# Recognition of Immunity Protein 26 by a Helical Minibinder

The starting design was an 85-residue minibinder that laid two helices against Immunity protein 26 from Paenibacillus.

Target sequence: MPKKKIESQMGDIFSIAIDDEKFCYGQIVGMDTIVIYDIVVNEGQSIEDITSSSIMFLVHTTDAYIEDGKWHLLGNAPVSENIEFPQYKTYTLDGYVIINHNSNKLRKENKVEETSLTGKKSYTPNVVEEAVKSKFIRNEETPFTQRFLYTK

Starting binder sequence: HELTPEEKLEIIDKILKATFKDVREMLKEYISVSDISLEEIKDFIRNAKRIISRHIEYYDGDQLDMDIVNEMIDKLADEVLNEVN

Here is the predicted structure of the unmutated complex.
């Protein structure tokens, strides 16, 4: 049986089944970057209602579960202009560089004074699923749920 | 003031060791919040290797022998796997 890859693109809306009856929703908002909306339902939701919800998580992960069909594509919507993406720093052969959420180099950090920026960390989709279940189903505050919290 | 290939690999070794410290912390947290299988641990580590390799290649790959860097990544990943086995 030939495998057919489901390609993802910017703005794609998808659902994650978090238990037998409930779903949550995410959107692709950048390179290896999703948001998870603060809405949990036991029935389908319109894209308008999904994207009107507050953002609960912003997290870096691959689209592997979208490609495999484990996270179900629902449609597409424009990425909100109001998302405040964090910046990061990473260590390279040329020292620390400051990068955006798409890993584009913005500038080199030349000064001895360190910024408080941290590295960009990516997580597997199954870690993201566990964090979503922990937050939405179990009402837990774990290191993962805290790391993923979107703060504006 | 140009770095030799050996000096570049010394810097990469430092970067990789710091990165794998983070991988260890993330794996410990993952194990603590779920009952994951050895196969899920292997998948976590395999994905970490791929992400780390792509990251180094994106910023510094034109200055490095990526076959050597990937061997360094594989060695550190094997150490992590052995620690949880």
């Amino acid at each position: 049986m030939p495998k057919k890859k489901i390609e993802s693109q910017m703005g794609d809306i998808f659902s994650i089944a978090i238990d037998d009856e409930k779903f949550c929703y995410g959107q692709i908002v950048g390179m290896d970057t999703i948001v998870i909306y603060d809405i949990v339902v036991n029935e389908g939701q319109s894209i308008e209602d999904i994207t009107s919800s507050s953002i609960m998580f912003l997290v870096h992960t691959t689209d592997a579960y979208i490609e495999d069909g484990k996270w179900h594509l629902l449609g597409n919507a424009p990425v909100s202009e109001n998302i405040e993406f964090p910046q990061y720093k990473t260590y390279t052969l040329d020292g620390y560089v400051i990068i955006n959420h798409n890993s584009n180099k913005l500038r080199k950090e030349n000064k001895v004074e360190e910024t408080s920026l941290t590295g960009k960390k990516s997580y597997t989709p199954n870690v993201v699923e566990e964090a979503v279940k922990s937050k939405f189903i179990r009402n837990e505050e774990t290191p993962f749920t805290q790391r993923f919290l979107y703060t504006k | 003031h140009e770095l030799t290939p050996e000096e570049k690999l010394e810097i990469i070794d430092k970067i990789l060791k710091a990165t794998f410290k983070d991988v260890r912390e993330m794996l410990k947290e993952y194990i603590s919040v779920s009952d994951i299988s050895l196969e899920e641990i292997k998948d976590f580590i395999r994905n970490a290797k791929r992400i780390i390799s792509r990251h180094i290649e994106y910023y510094d790959g034109d200055q490095l022998d990526m076959d050597i860097v990937n061997e360094m990544i594989d060695k550190l990943a094997d150490e992590v796997l052995n620690e949880v086995n």

At one end of the interface, binder residues K8, I11, I12, D60, Q63 and L64 surrounded the target's L93, in a loop. At the other, binder Y30 lay against the target's N126, V127 and F144. Salt bridges joined binder D22, E29 and R54 to target K121, R147 and D32, respectively.

Every structure and binding outcome described here was predicted by computation, not measured. Each trial mutated the best design so far and was compared with it; only improvements were kept.

## 1. Y30L/D60S

With Y30L/D60S adopted, the binder was predicted to hold the target more loosely. In helix 1, leucine reached target V127 and E130 but lost the tyrosine's hydrogen bond to N126 and its contact with F144. In helix 2, serine still touched target L93 but gave up T92 and the hydrogen bond to the L93 backbone. Either smaller side chain could have been responsible.

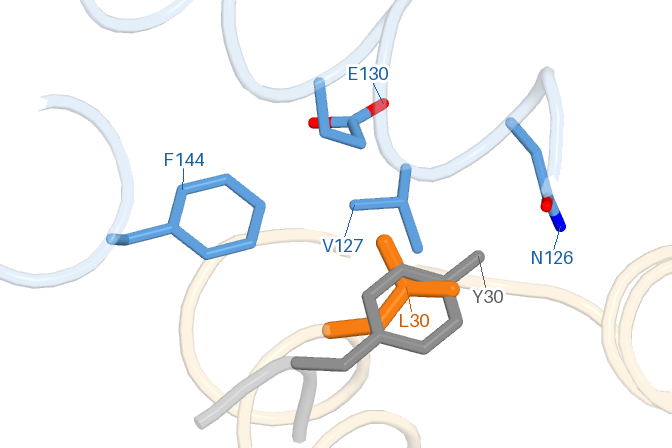
Y30L beside target N126, V127, E130 and F144, with the old side chain gray, the new one orange and target residues blue. Dashes in these pictures mark polar contacts in a single prediction; a bond that most other predictions lack is treated as absent in the text.

## 2. R50L

The modelled interaction was essentially unaffected by R50L. The arginine, in helix 2, had only grazed target T62, and leucine found no lasting partner. The position seemed to contribute little in this pose.

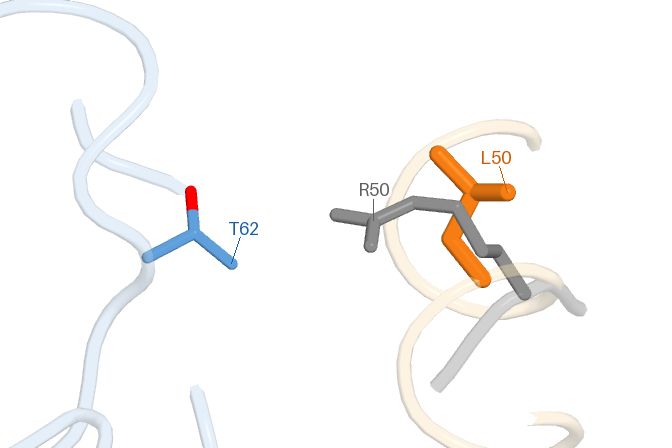
R50L near target T62.

## 3. Y30R/R54K

With Y30R/R54K included, the binder was expected to underperform the starting design. Arginine at 30 lay against target V127, E130 and F144, but offered no aromatic ring and lost the hydrogen bond to N126. Lysine at 54, in helix 2, kept the positive charge but not the salt bridge to target D32, perhaps because it is shorter than arginine.

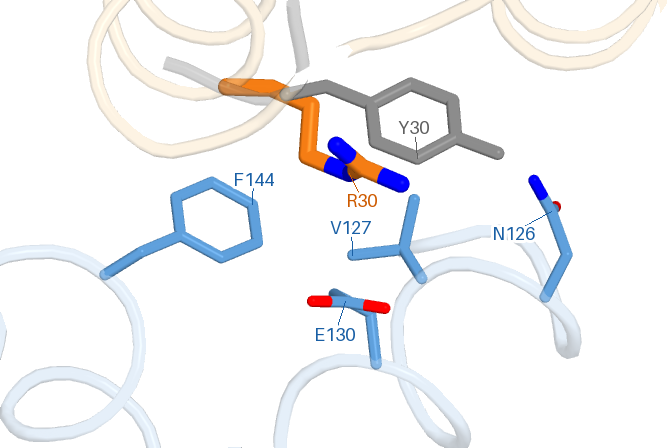
Y30R with target N126, V127, E130 and F144.

## 4. M26N/D60K/L64I

In the computational screen, M26N/D60K/L64I was predicted to weaken binding. Asparagine at 26, in helix 1, exchanged methionine's contact with target Y123 for a hydrogen bond to K121. Lysine at 60 and isoleucine at loop position 64 both touched target L93, though the lysine lost T92 and the backbone hydrogen bond. The binder also moved, drawing its K8 and I11 away from L93, so the cost could not be assigned to one mutation.

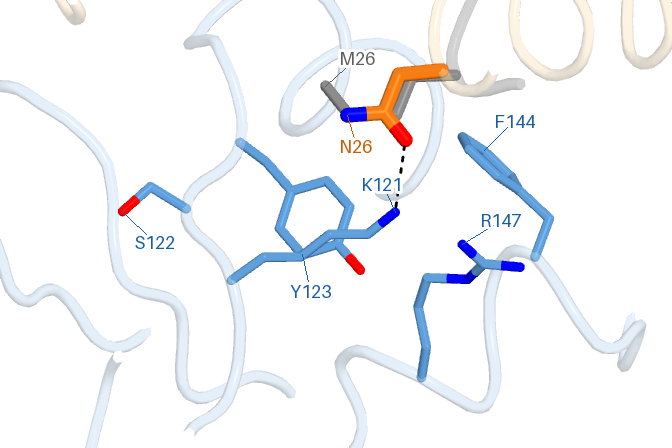
M26N among target K121, S122, Y123, F144 and R147.

## 5. R50K

R50K gave a binder predicted to be on par with the best design so far. Lysine lost the faint contact with target T62 and made no other. Keeping the charge evidently mattered no more than removing it had.

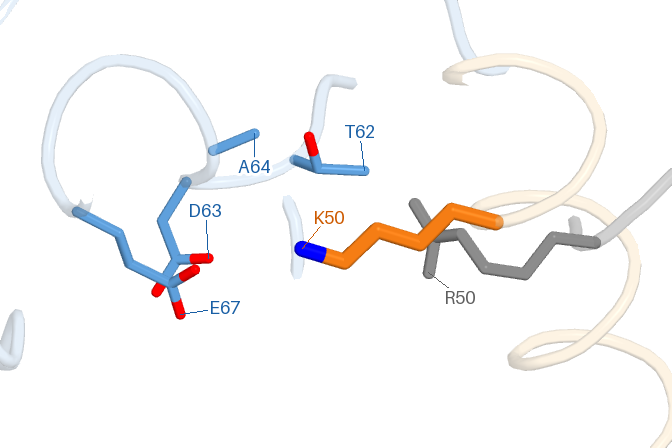
R50K near target T62, D63, A64 and E67.

## 6. D22S/E29R/Q63R

The calculations indicated that D22S/E29R/Q63R strongly disfavored complex formation. No reliable pose emerged, so the new contacts were unknown. In helix 1, the mutations removed the acids that had paired with target K121 and R147, and arginine at 29 may have repelled the latter. In helix 2, Q63R put a charge beside the target's nonpolar L93.

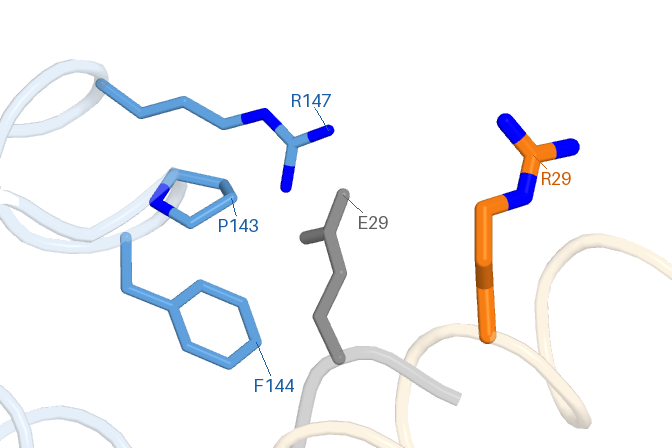
E29R, with the variant laid onto the earlier design's pose, near target P143, F144 and R147.

## 7. E29Y/Y59W

Once E29Y/Y59W was introduced, predicted binding became looser. Tyrosine at 29 hydrogen-bonded to target T142 but could not replace the salt bridge to R147. Tryptophan at 59, in helix 2, reached target V97 while losing the hydrogen bond to the S103 backbone. Binder Y30 also lost its bond to target N126. The larger rings apparently did not repay these polar losses.

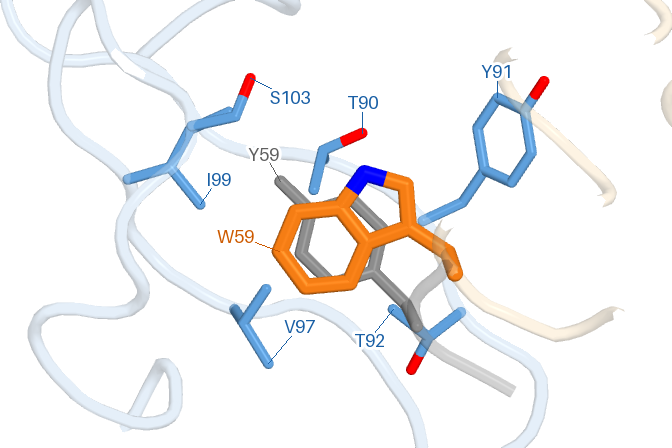
Y59W among target T90, Y91, T92, V97, I99 and S103.

## 8. I12F/R50N

The computed interaction suffered with I12F/R50N. Phenylalanine at 12, in helix 1, kept contact with target L93, and asparagine at 50 had no partner. However, binder I11 slid from target L93 to Y91, and the salt bridge from binder D22 to target K121 broke. Since position 50 had tolerated other changes, the ring was the likelier cause, though it was not tested alone.

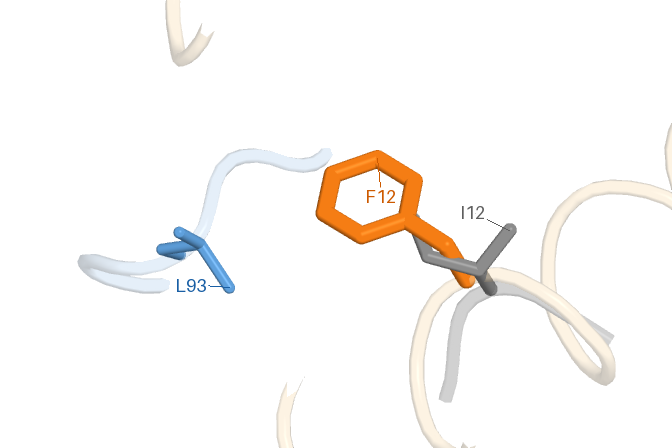
I12F against target L93.

## 9. Y30T/Q63W

Carrying Y30T/Q63W, the binder was expected to fall far short of the best design so far. The complex could not be modelled with confidence. Threonine was probably too short to span target N126, V127 and F144 as tyrosine had, and tryptophan may have crowded target L93.

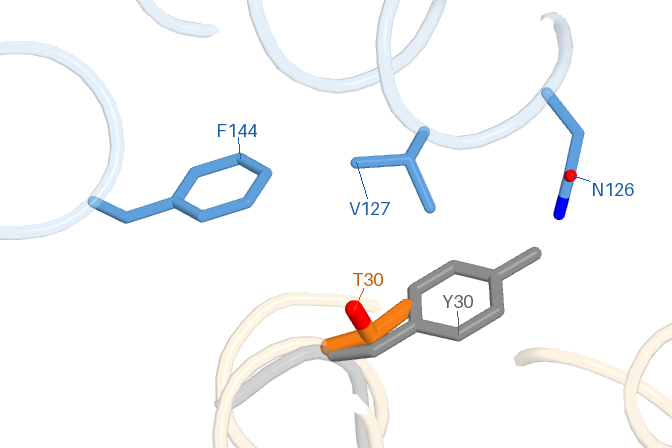
Y30T with target N126, V127 and F144.

## 10. I12Y

I12Y was predicted to leave binding about unchanged. Tyrosine touched target L93 as isoleucine had, although some contacts elsewhere lapsed, including the salt bridge from binder R54 to target D32. An aromatic ring was therefore tolerable here, and bulk alone could not explain trial 8.

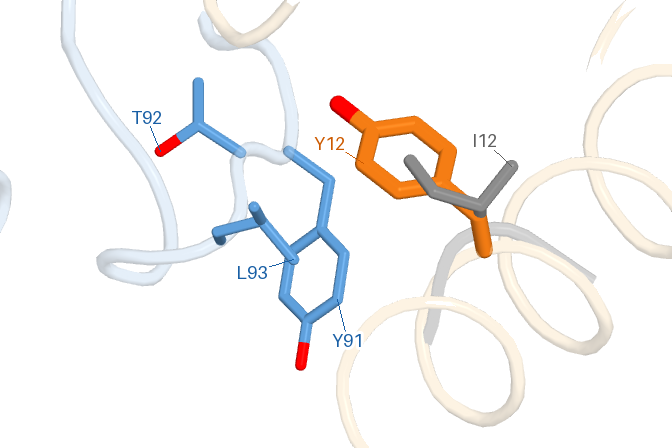
I12Y beside target Y91, T92 and L93.

## 11. D60M

D60M yielded a likely better binder, by prediction, and was carried forward. Methionine kept the aspartate's contacts with target T92 and L93 while giving up the backbone hydrogen bond. A flexible, nonpolar side chain plausibly suited the leucine better than a carboxylate, which is costly to strip of water. Elsewhere, binder M26 reached target V127 and binder D43 hydrogen-bonded to target Y65, while the salt bridge from binder D22 to target K121 was lost.

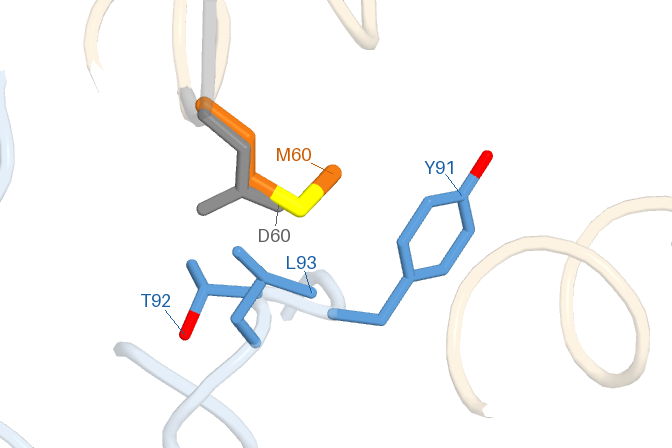
D60M, with the old binder laid onto the new pose, beside target Y91, T92 and L93.

## 12. Y30N/V33A/Q63N

Relative to the D60M design, the calculations showed Y30N/V33A/Q63N to be far less favorable for complex formation. Asparagine at 30 retained target V127 but lost N126 and E130. Alanine at 33, in helix 1, no longer reached target F144, and asparagine at 63 let go of L93. With shorter side chains at both ends of the interface, the binder settled into a different position.

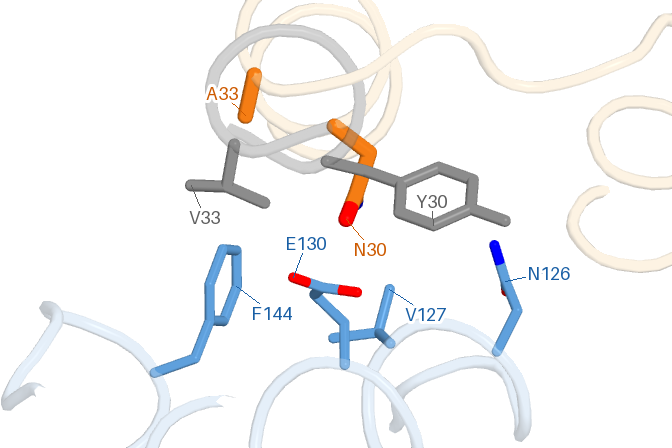
Y30N and V33A with target N126, V127, E130 and F144.

## 13. I11L/I15E/R46A

With I11L/I15E/R46A in place, the modelled binder held the target much more loosely. In helix 1, leucine at 11 still touched target L93 and glutamate at 15 still touched Y91. Alanine at 46, in helix 2, removed a positive charge close to target K70, which would ordinarily help. The contacts did not clearly explain the large drop; placing an acid against the Y91 ring was one plausible cost.

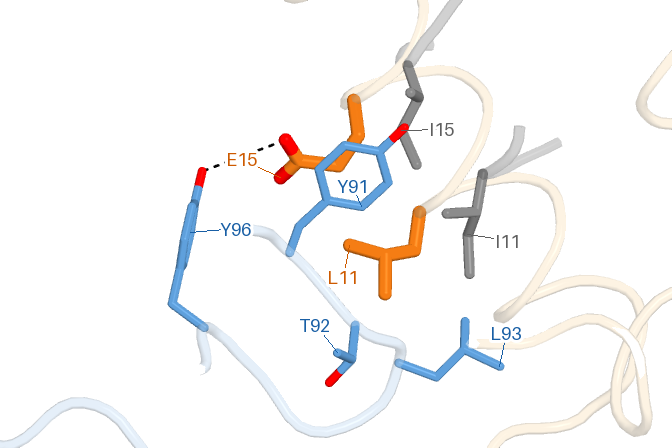
I15E and I11L near target Y91, T92, L93 and Y96.

## 14. A18I/Y30W

The predicted interaction benefited from A18I/Y30W, and both mutations joined D60M. In helix 1, isoleucine at 18 reached target Y91, which alanine had not. Tryptophan at 30 covered target N126, V127 and E130 and extended to F144, which binder M26 now touched too. Both mutations added nonpolar surface against aromatic target residues, and their contributions could not be separated.

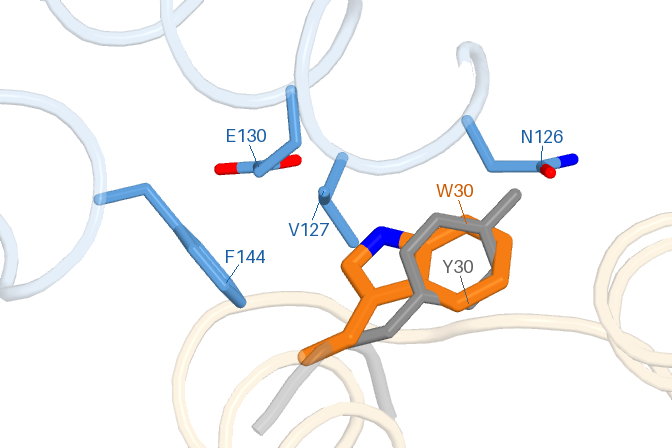
Y30W against target N126, V127, E130 and F144.

## 15. T19R/M26E/Y59F

With T19R/M26E/Y59F added, the binder was expected to outbind the best design so far, and all three mutations were kept. Arginine at 19, in helix 1, lay against target Y91, where threonine had made no contact. Glutamate at 26 preserved methionine's contacts with target Y123, V127 and F144 and added hydrogen bonding to T124, including its backbone. Those partners may have offset the cost of enclosing a charge. Phenylalanine at 59 lost the tyrosine's hydrogen bonding to target S103 but nestled among T90, I99, S103 and K105. None of the mutations was tested alone.

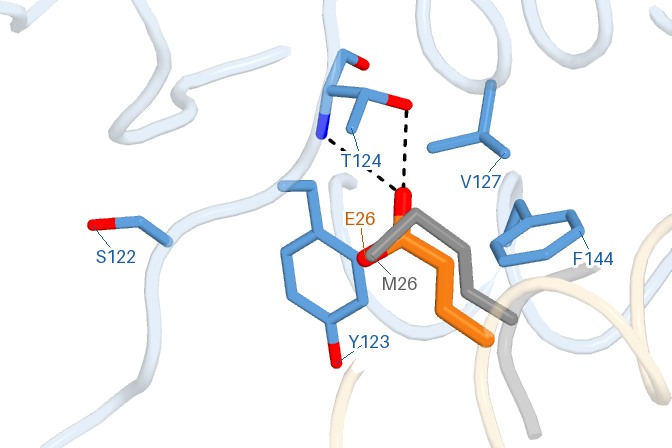
M26E among target S122, Y123, T124, V127 and F144.

## 16. K8E/M60R

The screen predicted that K8E/M60R would greatly weaken binding. Glutamate at 8, in helix 1, lost target L93, and arginine at 60 lost both T92 and L93. Binder I12 and I15 also came away from that region. The nonpolar cluster seemed to have unravelled, although either mutation could have started this.

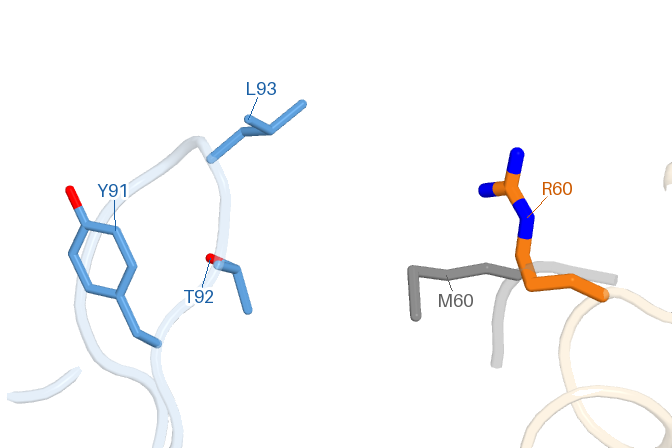
M60R near target Y91, T92 and L93.

## What the target wants from a binder

The best design was that of trial 15, carrying A18I/T19R/M26E/Y30W/Y59F/D60M. It had a confidently modelled interface and was predicted to bind far better than the start.

Final binder sequence: HELTPEEKLEIIDKILKIRFKDVREELKEWISVSDISLEEIKDFIRNAKRIISRHIEYFMGDQLDMDIVNEMIDKLADEVLNEVN

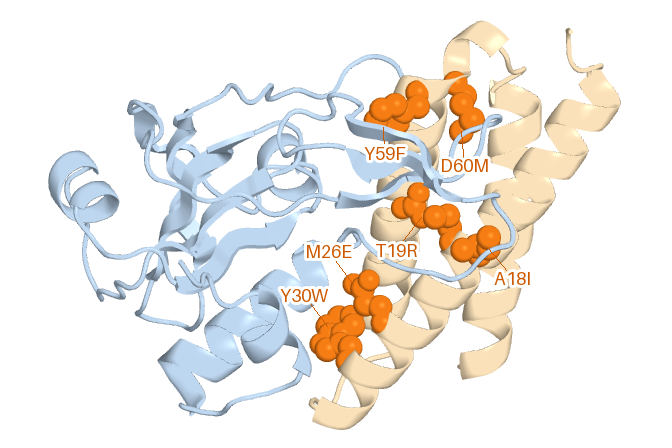
The final complex, with the target pale blue, the binder pale orange and side chains that differ from the start as orange spheres.

The predictions favored a largely nonpolar enclosure for target Y91, T92 and L93. Binder I11, I12, I15, I18 and M60 supplied it, flanked by the long side chains of K8, R19 and Q63, while F59 covered nearby target I99. D60M was the only improvement traced to a single mutation.

At target N126, V127 and F144, they favored a large aromatic residue at binder position 30, supported by V33. Beside it, binder E26 provided both reach and hydrogen bonding to target T124, and E29 paired with target R147.

Helix 2 offered polar partners. In the final model, binder D43 and N47 hydrogen-bonded to target Y65 and N126, while binder R50 and R54 met the acidic patch of target D63, E67 and D68. The early tolerance at position 50 might therefore no longer hold.

The predictions disfavored variants with a nonaromatic residue at binder position 30, serine or a positive charge at 60, an acid at 8 or 15, or a replacement for E29 or Q63. Each of these changes came with other mutations, so they are cautions rather than isolated effects.